# Nanobody mutations against a helix-turn-helix regulator

The site on this helix-turn-helix transcriptional regulator from Enterobacterales posed a problem of mixed chemistry. Its helices presented isoleucine, leucine and methionine among polar and charged side chains, with loops adding further polar groups. A binder has to cover such nonpolar patches without cutting the polar groups off from water or leaving them unpaired. All structures and binding outcomes here came from computation, and none was measured.

Target sequence: MSTDYAMKLREIRKAEGLTQKQFSDLSGISLGTIKNYETGQHQAGIQTVERIINVMQFQKYTLWLMTDKTAPSAGQVSPSLSPDGQGETKSRRSGLKAG

Starting nanobody: QVQLVESGGGVVQPGRSLRLSCAASGFTSDIFLMGWYRQAPGKQRELVASILTRSGETNYADSVKGRFTISRDNSKNTMYLQMNSLKPEDTAVYYCATLALEDIKPFLYWGQGTQVTVSS

Here is the predicted structure of the unmutated complex.
Amino acid sequence: MSTDYAMKLREIRKAEGLTQKQFSDLSGISLGTIKNYETGQHQAGIQTVERIINVMQFQKYTLWLMTDKTAPSAGQVSPSLSPDGQGETKSRRSGLKAG
Amino acid sequence: QVQLVESGGGVVQPGRSLRLSCAASGFTSDIFLMGWYRQAPGKQRELVASILTRSGETNYADSVKGRFTISRDNSKNTMYLQMNSLKPEDTAVYYCATLALEDIKPFLYWGQGTQVTVSS
Repeated sequence: MSTDYAMKLREIRKAEGLTQKQFSDLSGISLGTIKNYETGQHQAGIQTVERIINVMQFQKYTLWLMTDKTAPSAGQVSPSLSPDGQGETKSRRSGLKAG
Repeated sequence: QVQLVESGGGVVQPGRSLRLSCAASGFTSDIFLMGWYRQAPGKQRELVASILTRSGETNYADSVKGRFTISRDNSKNTMYLQMNSLKPEDTAVYYCATLALEDIKPFLYWGQGTQVTVSS
């Protein structure tokens, strides 16, 4: 697993059908930062993931982005599950045990 | 209130071991994922290891596979990182993190961090 989220962030942007500018506007990640990590000029770090968590449209990718795993029963998916970014999956209310 | 408390950091020689602990408390929502991240000076914070709380499935950064093991004690709501065969490249502040899910909304919580220094 890489500490660079650049590839996965680009996959999210593409699966949602967004330009870099549109992704910037929605996520709050600056356009320059997006351009830099998509061209390999800089890595994309966990702070970019934190921006994704705060966006309703992208929250469903959070687990995959952080772990490469999915949990479709909890509404957590990867971009490869939908060719057009199908509508939000309803998350189930049963949860993870905390201890 | 939600708290994550790390412990177990320190200064060790290359080839030695450390065990980090993270005690999670105050969660009223389901914790979906627990994990360890690290940040070396001048570098971005990176994933080290994570565990899905429901299945027990683990995931590791390539740089630590075979050397580090994540585990949890569900009865104590505590997560551990066993770090074997430590290298100077493992020097970093190590952060405990949890992903909690309330309905469809994820929340990412962080601990204060514990320093691990590997030097000869």

Numbering runs sequentially along each chain, without an antibody scheme. At the start, the binder's framework residues Y37, R45 and W110 gathered around target I46, CDR1 and CDR3 covered neighboring helical residues, and CDR2 reached target M1 and K69. Each variant carried one mutation to the best design so far and was compared with that design.

## F32L

With F32L in CDR1, the modelled interaction got stronger. Both phenylalanine and leucine rested against target L63, so the contacts alone did not explain the gain, though the smaller, branched side chain may have fitted more comfortably. This variant became the best design so far, and L32 was carried forward.

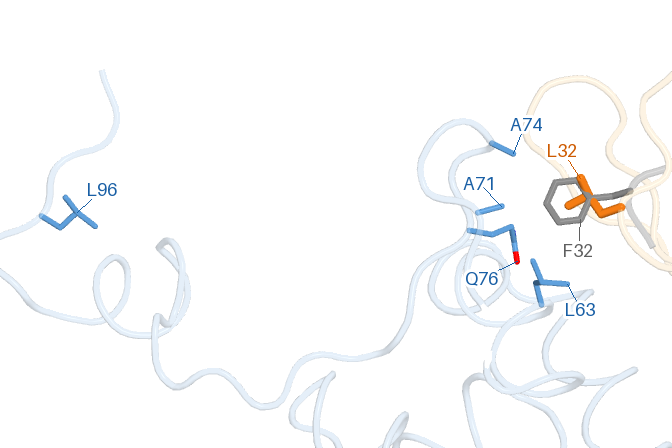
F32L beside target L63, A71, A74 and Q76, with the old side chain in gray, the new one in orange and target residues in blue. These views use one predicted model apiece and draw its polar contacts as dashes; the text goes by what most predictions agree on, which may be fewer bonds.

## L101R

The CDR3 mutation L101R ranked far lower. Leucine had lain against target A74, whereas the arginine variant could not be placed reliably on the target. Alanine offers only a methyl group, which probably made it a poor partner for a long, charged side chain.

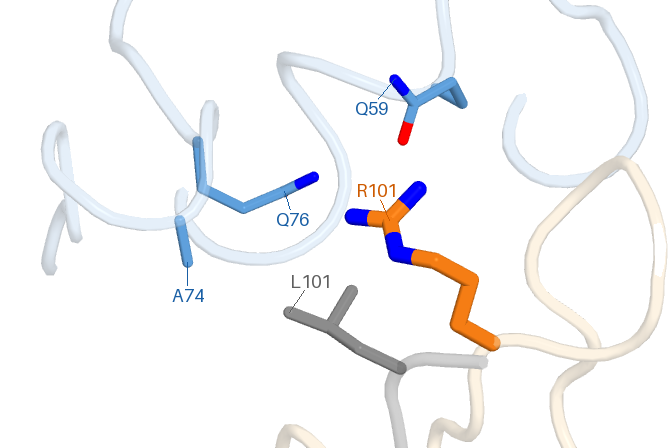
L101R with target Q59, A74 and Q76.

## L99Y

L99Y, also in CDR3, was predicted to diminish binding sharply. The original leucine nestled among target T62, L63 and M66, and tyrosine left the pose uncertain. A rigid ring tipped with a hydroxyl may have been the wrong shape for that space.

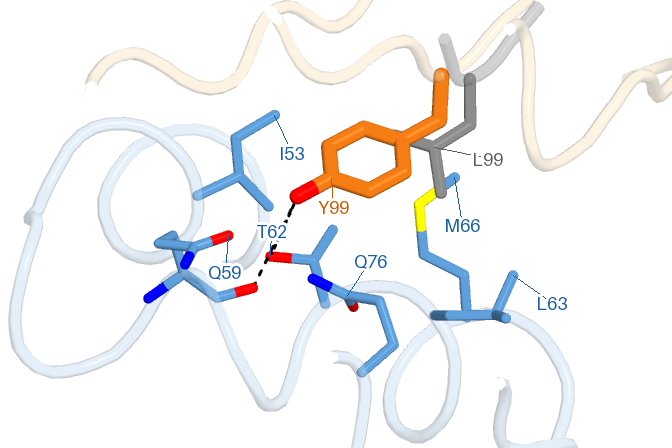
L99Y among target I53, Q59, T62, L63, M66 and Q76.

## K105D

Reversing a CDR3 charge with K105D was computed to be highly unfavorable. Lysine had only grazed target M56 and Q59, yet no dependable complex emerged with aspartate. Such light contacts did not account for the loss; a short, acidic side chain may have disturbed the loop itself.

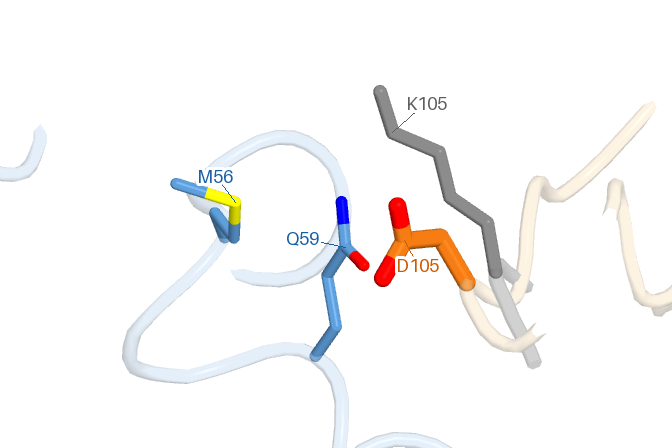
K105D near target M56 and Q59.

## L101Y

The L101Y variant was far inferior by the score. In place of leucine's packing against target A74, tyrosine formed hydrogen bonds to that residue's backbone and to target Q76. Elsewhere, binder R45, L99 and L108 lost their respective contacts with target I46, M66 and I53. Accommodating the ring may have shifted the binder, costing more in packing than the hydrogen bonds returned.

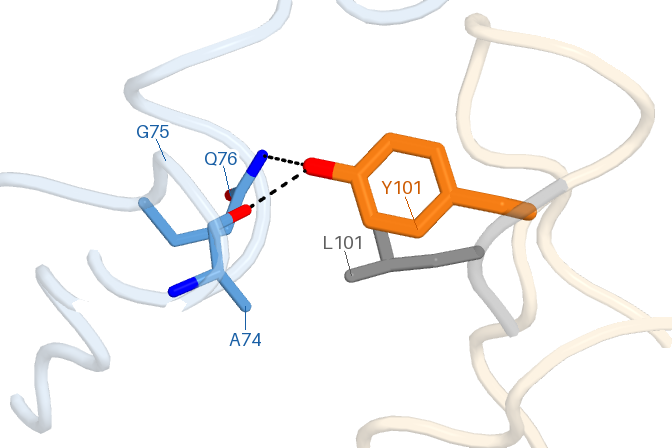
L101Y alongside target A74, G75 and Q76.

## L101F

L101F made the modelled interaction much weaker. Phenylalanine leaned on target Q76 instead of A74, while binder L108 gained a contact with target I46. Since arginine, tyrosine and phenylalanine all fared poorly here, size and shape seemed a likelier common cause than polarity.

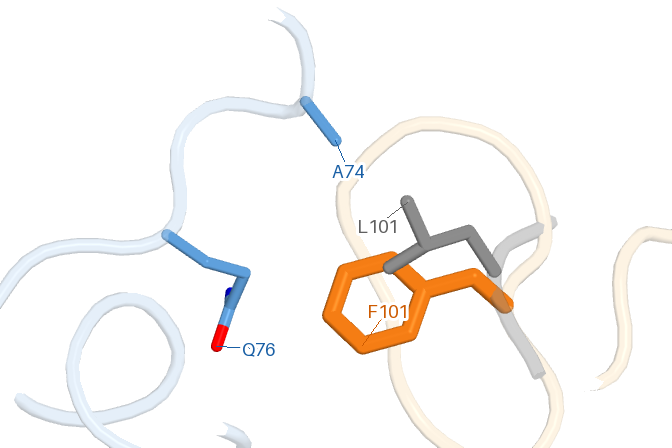
L101F next to target A74 and Q76.

## L33W

In CDR1, L33W was predicted to diminish binding greatly. Leucine had covered target M66 and T67, but the tryptophan variant had no convincing placement. The broad indole ring probably needed more room than this helical surface allowed.

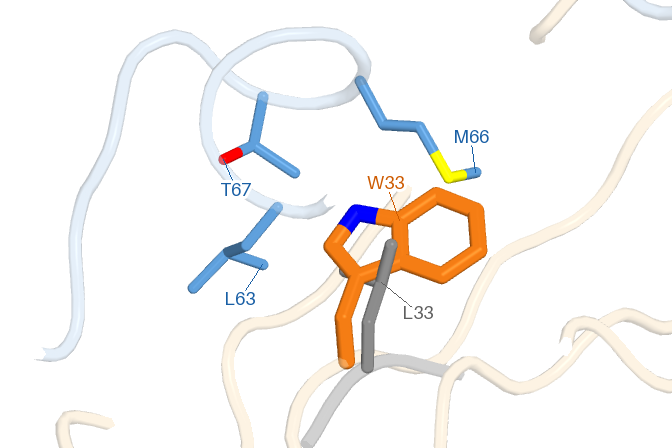
L33W with target L63, M66 and T67.

## L99V

The L99V variant ranked far below the best design so far. Leucine's contacts with target T62, L63 and M66 gave way to an uncertain pose. Valine is also nonpolar, but it is shorter and branches nearer the backbone. Together with the tyrosine result, this suggested a need for leucine's particular reach and shape.

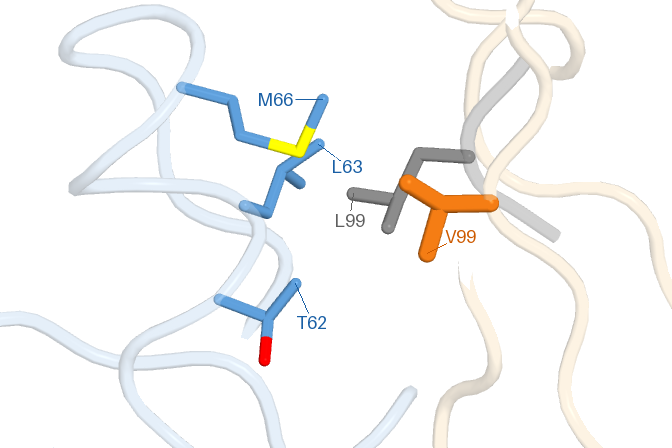
L99V facing target T62, L63 and M66.

## E57G

The CDR2 mutation E57G was computed to be strongly unfavorable. Glutamate had formed a salt bridge with target K69, and the glycine variant could not be positioned with confidence. Losing the charge pair was a plausible cause, although glycine may also have loosened the loop.

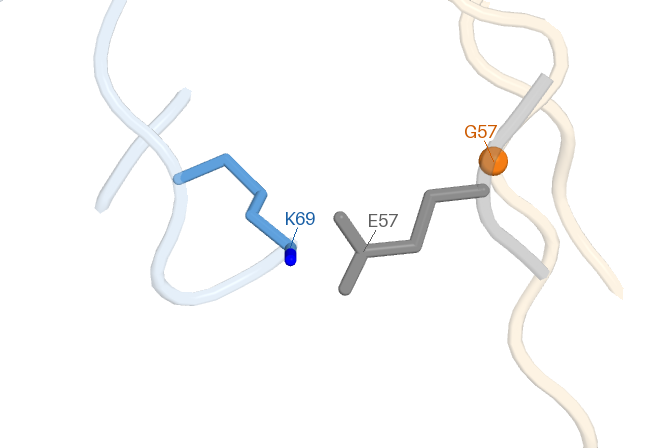
E57G and target K69.

## L108Y

The modelled interaction weakened greatly with L108Y in CDR3. Leucine had spanned target I53 and M66, both nonpolar, and tyrosine yielded no trustworthy arrangement. Its ring may have crowded this patch or buried a hydroxyl without a partner.

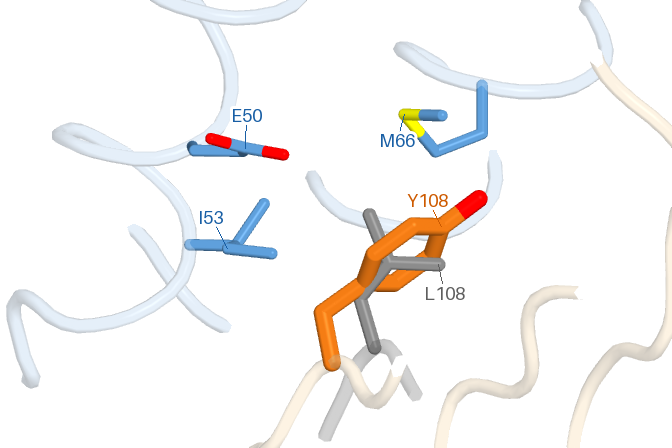
L108Y near target E50, I53 and M66.

## S50V

By the score, S50V in CDR2 was far inferior. Serine had made no consistent contact with the target, yet valine left the binding pose in doubt. The contacts offered no explanation, and an effect on the nanobody's own packing was only a possibility.

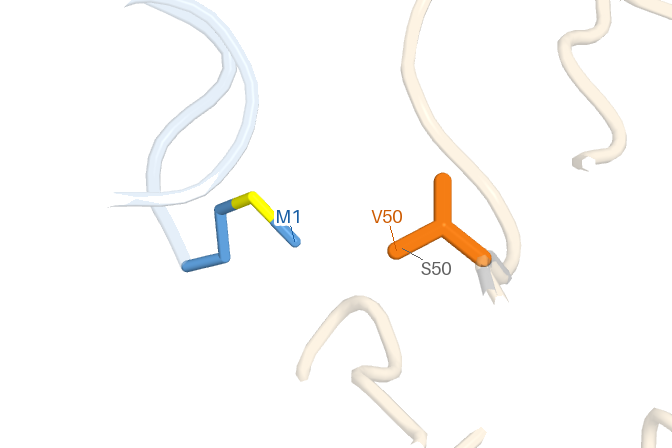
S50V laid onto the earlier design's pose, with target M1.

## L33S

L33S ranked much lower. Leucine had packed against target M66 and T67, and with serine the complex was poorly defined. The small, polar side chain probably covered too little of that surface, where tryptophan had seemed too bulky.

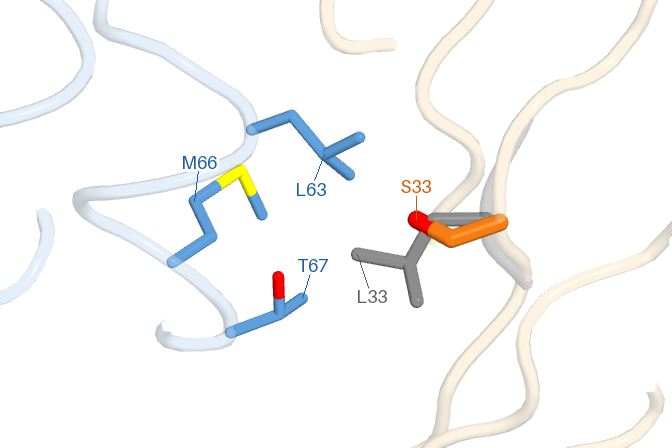
L33S superimposed on the earlier design's pose, beside target L63, M66 and T67.

## L32P

A large drop in binding was predicted for L32P. The leucine introduced earlier touched target L63, while the proline variant settled into no reliable pose. Proline restricts the backbone and lacks an amide hydrogen, so it may have distorted CDR1 and displaced the neighboring binder L33.

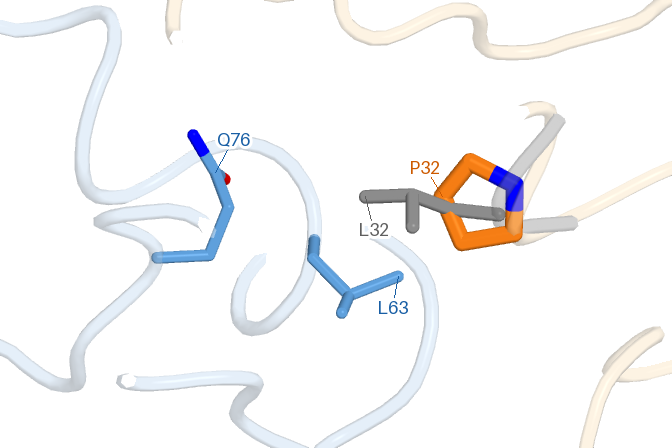
L32P with target L63 and Q76.

## L52G

L52G in CDR2 was computed to be very unfavorable. Leucine had rested on target K69, whose long hydrocarbon stem can support nonpolar packing. With glycine, the binder's position became uncertain, perhaps because that support was gone and the loop was more flexible.

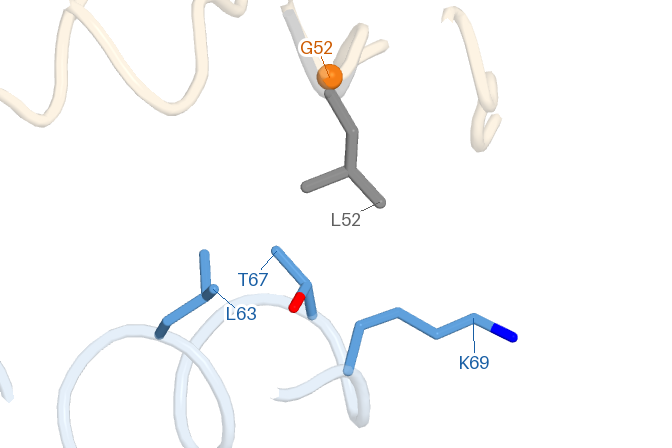
L52G placed on the earlier design's pose, near target L63, T67 and K69.

## L52Y

The L52Y variant ranked lower, though its fall was less severe than the glycine variant's. Tyrosine kept leucine's contact with target K69 and also reached target L63. The added contact did not explain the decline, but the larger ring may have fitted awkwardly. Leucine was retained.

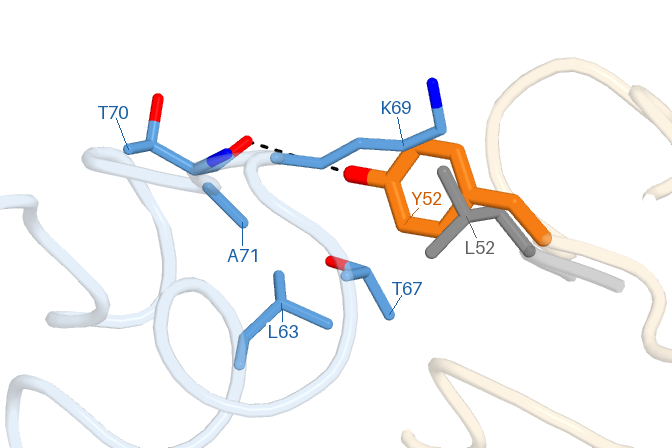
L52Y among target L63, T67, K69, T70 and A71.

## K105H

K105H left the modelled interaction essentially unchanged. Where lysine had merely brushed target M56 and Q59, histidine packed against both and hydrogen-bonded to the glutamine. The cost of removing water from the polar groups may have offset the new contacts. The mutation was not carried forward.

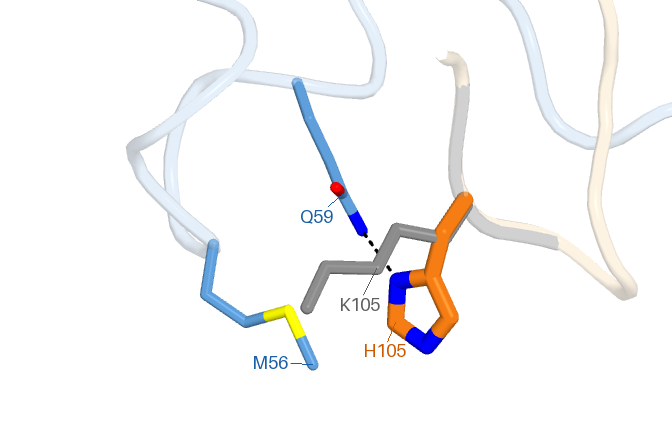
K105H beside target M56 and Q59.

## P106G

With P106G in CDR3, the modelled interaction got far weaker. Proline had sat against target Q59 and T62, whereas the glycine variant took up no clear position on the target. The mutation removed both a small nonpolar ring and a restraint on the backbone, so lost packing, a floppier loop or both may have been responsible.

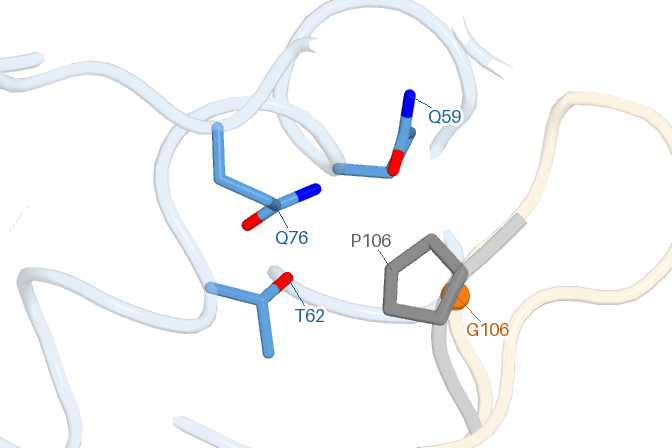
P106G near target Q59, T62 and Q76.

## N59F

N59F in CDR2 was predicted to boost binding. Asparagine had scarcely reached target M1, whereas phenylalanine lay against target M1, T67 and K69. The ring probably took advantage of nonpolar surface offered by the methionine, the threonine methyl group and the lysine stem. This variant became the best design so far.

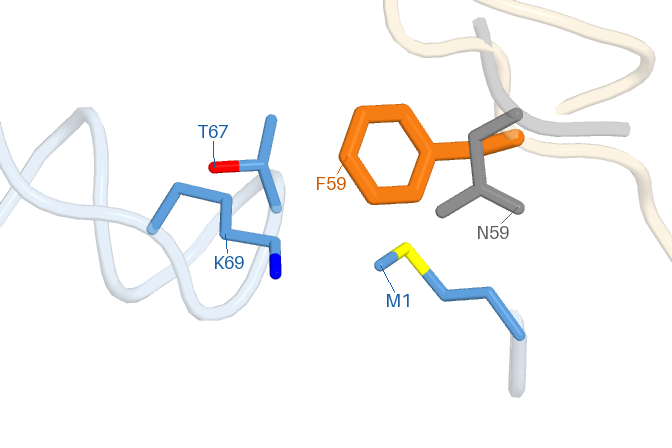
N59F with target M1, T67 and K69.

## The design with F32L and N59F

The best design overall carried F32L and N59F. It ranked far higher than the starting nanobody, although its interface was predicted with only moderate confidence.

Final nanobody: QVQLVESGGGVVQPGRSLRLSCAASGFTSDILLMGWYRQAPGKQRELVASILTRSGETFYADSVKGRFTISRDNSKNTMYLQMNSLKPEDTAVYYCATLALEDIKPFLYWGQGTQVTVSS

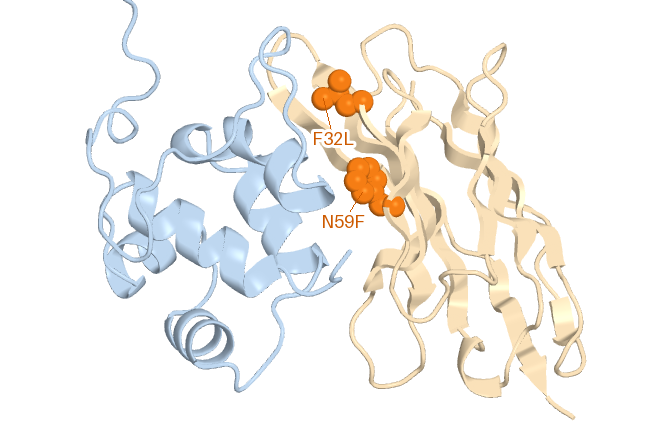
The whole final complex, with the target in pale blue, the binder in pale orange and the side chains from F32L and N59F as orange spheres.

## What this target wants from a binder

The predictions favored medium-sized aliphatic side chains over the target's helices. Binder L33, L99 and L108 converged on target M66 and between them covered target I46, I53, T62, L63 and T67, while binder L101 met target A74 in a loop. Leucine was also preferred to phenylalanine at binder position 32, although it was not among the final design's steady contacts. Binder P106 rested on target Q59 and T62. The framework residues Y37, R45 and W110 surrounded target I46, and W110 hydrogen-bonded to target E50, but no alternatives were tried at those three positions.

Around target K69, the predictions favored a charge partner together with nonpolar cover. Binder E57 supplied the salt bridge, L52 packed alongside, and the aromatic ring of F59 extended the cover to target M1 and T67. The final model also showed hydrogen bonds from binder R54 to target S73 and between the backbones of binder Y60 and target M1.

The predictions disfavored aromatic rings in place of the binder's leucines at 33, 52, 99, 101 and 108, as well as smaller residues at 33, 52 and 99. They also went against glycine at 57 or 106, proline at 32, valine at 50, arginine at 101 and aspartate at 105, where histidine was tolerated. Extra contacts alone were a poor guide, since neither tyrosine at 101 nor histidine at 105 turned new hydrogen bonds into a higher rank. Added bulk was favored only at binder position 59, where the original side chain had hardly reached the target.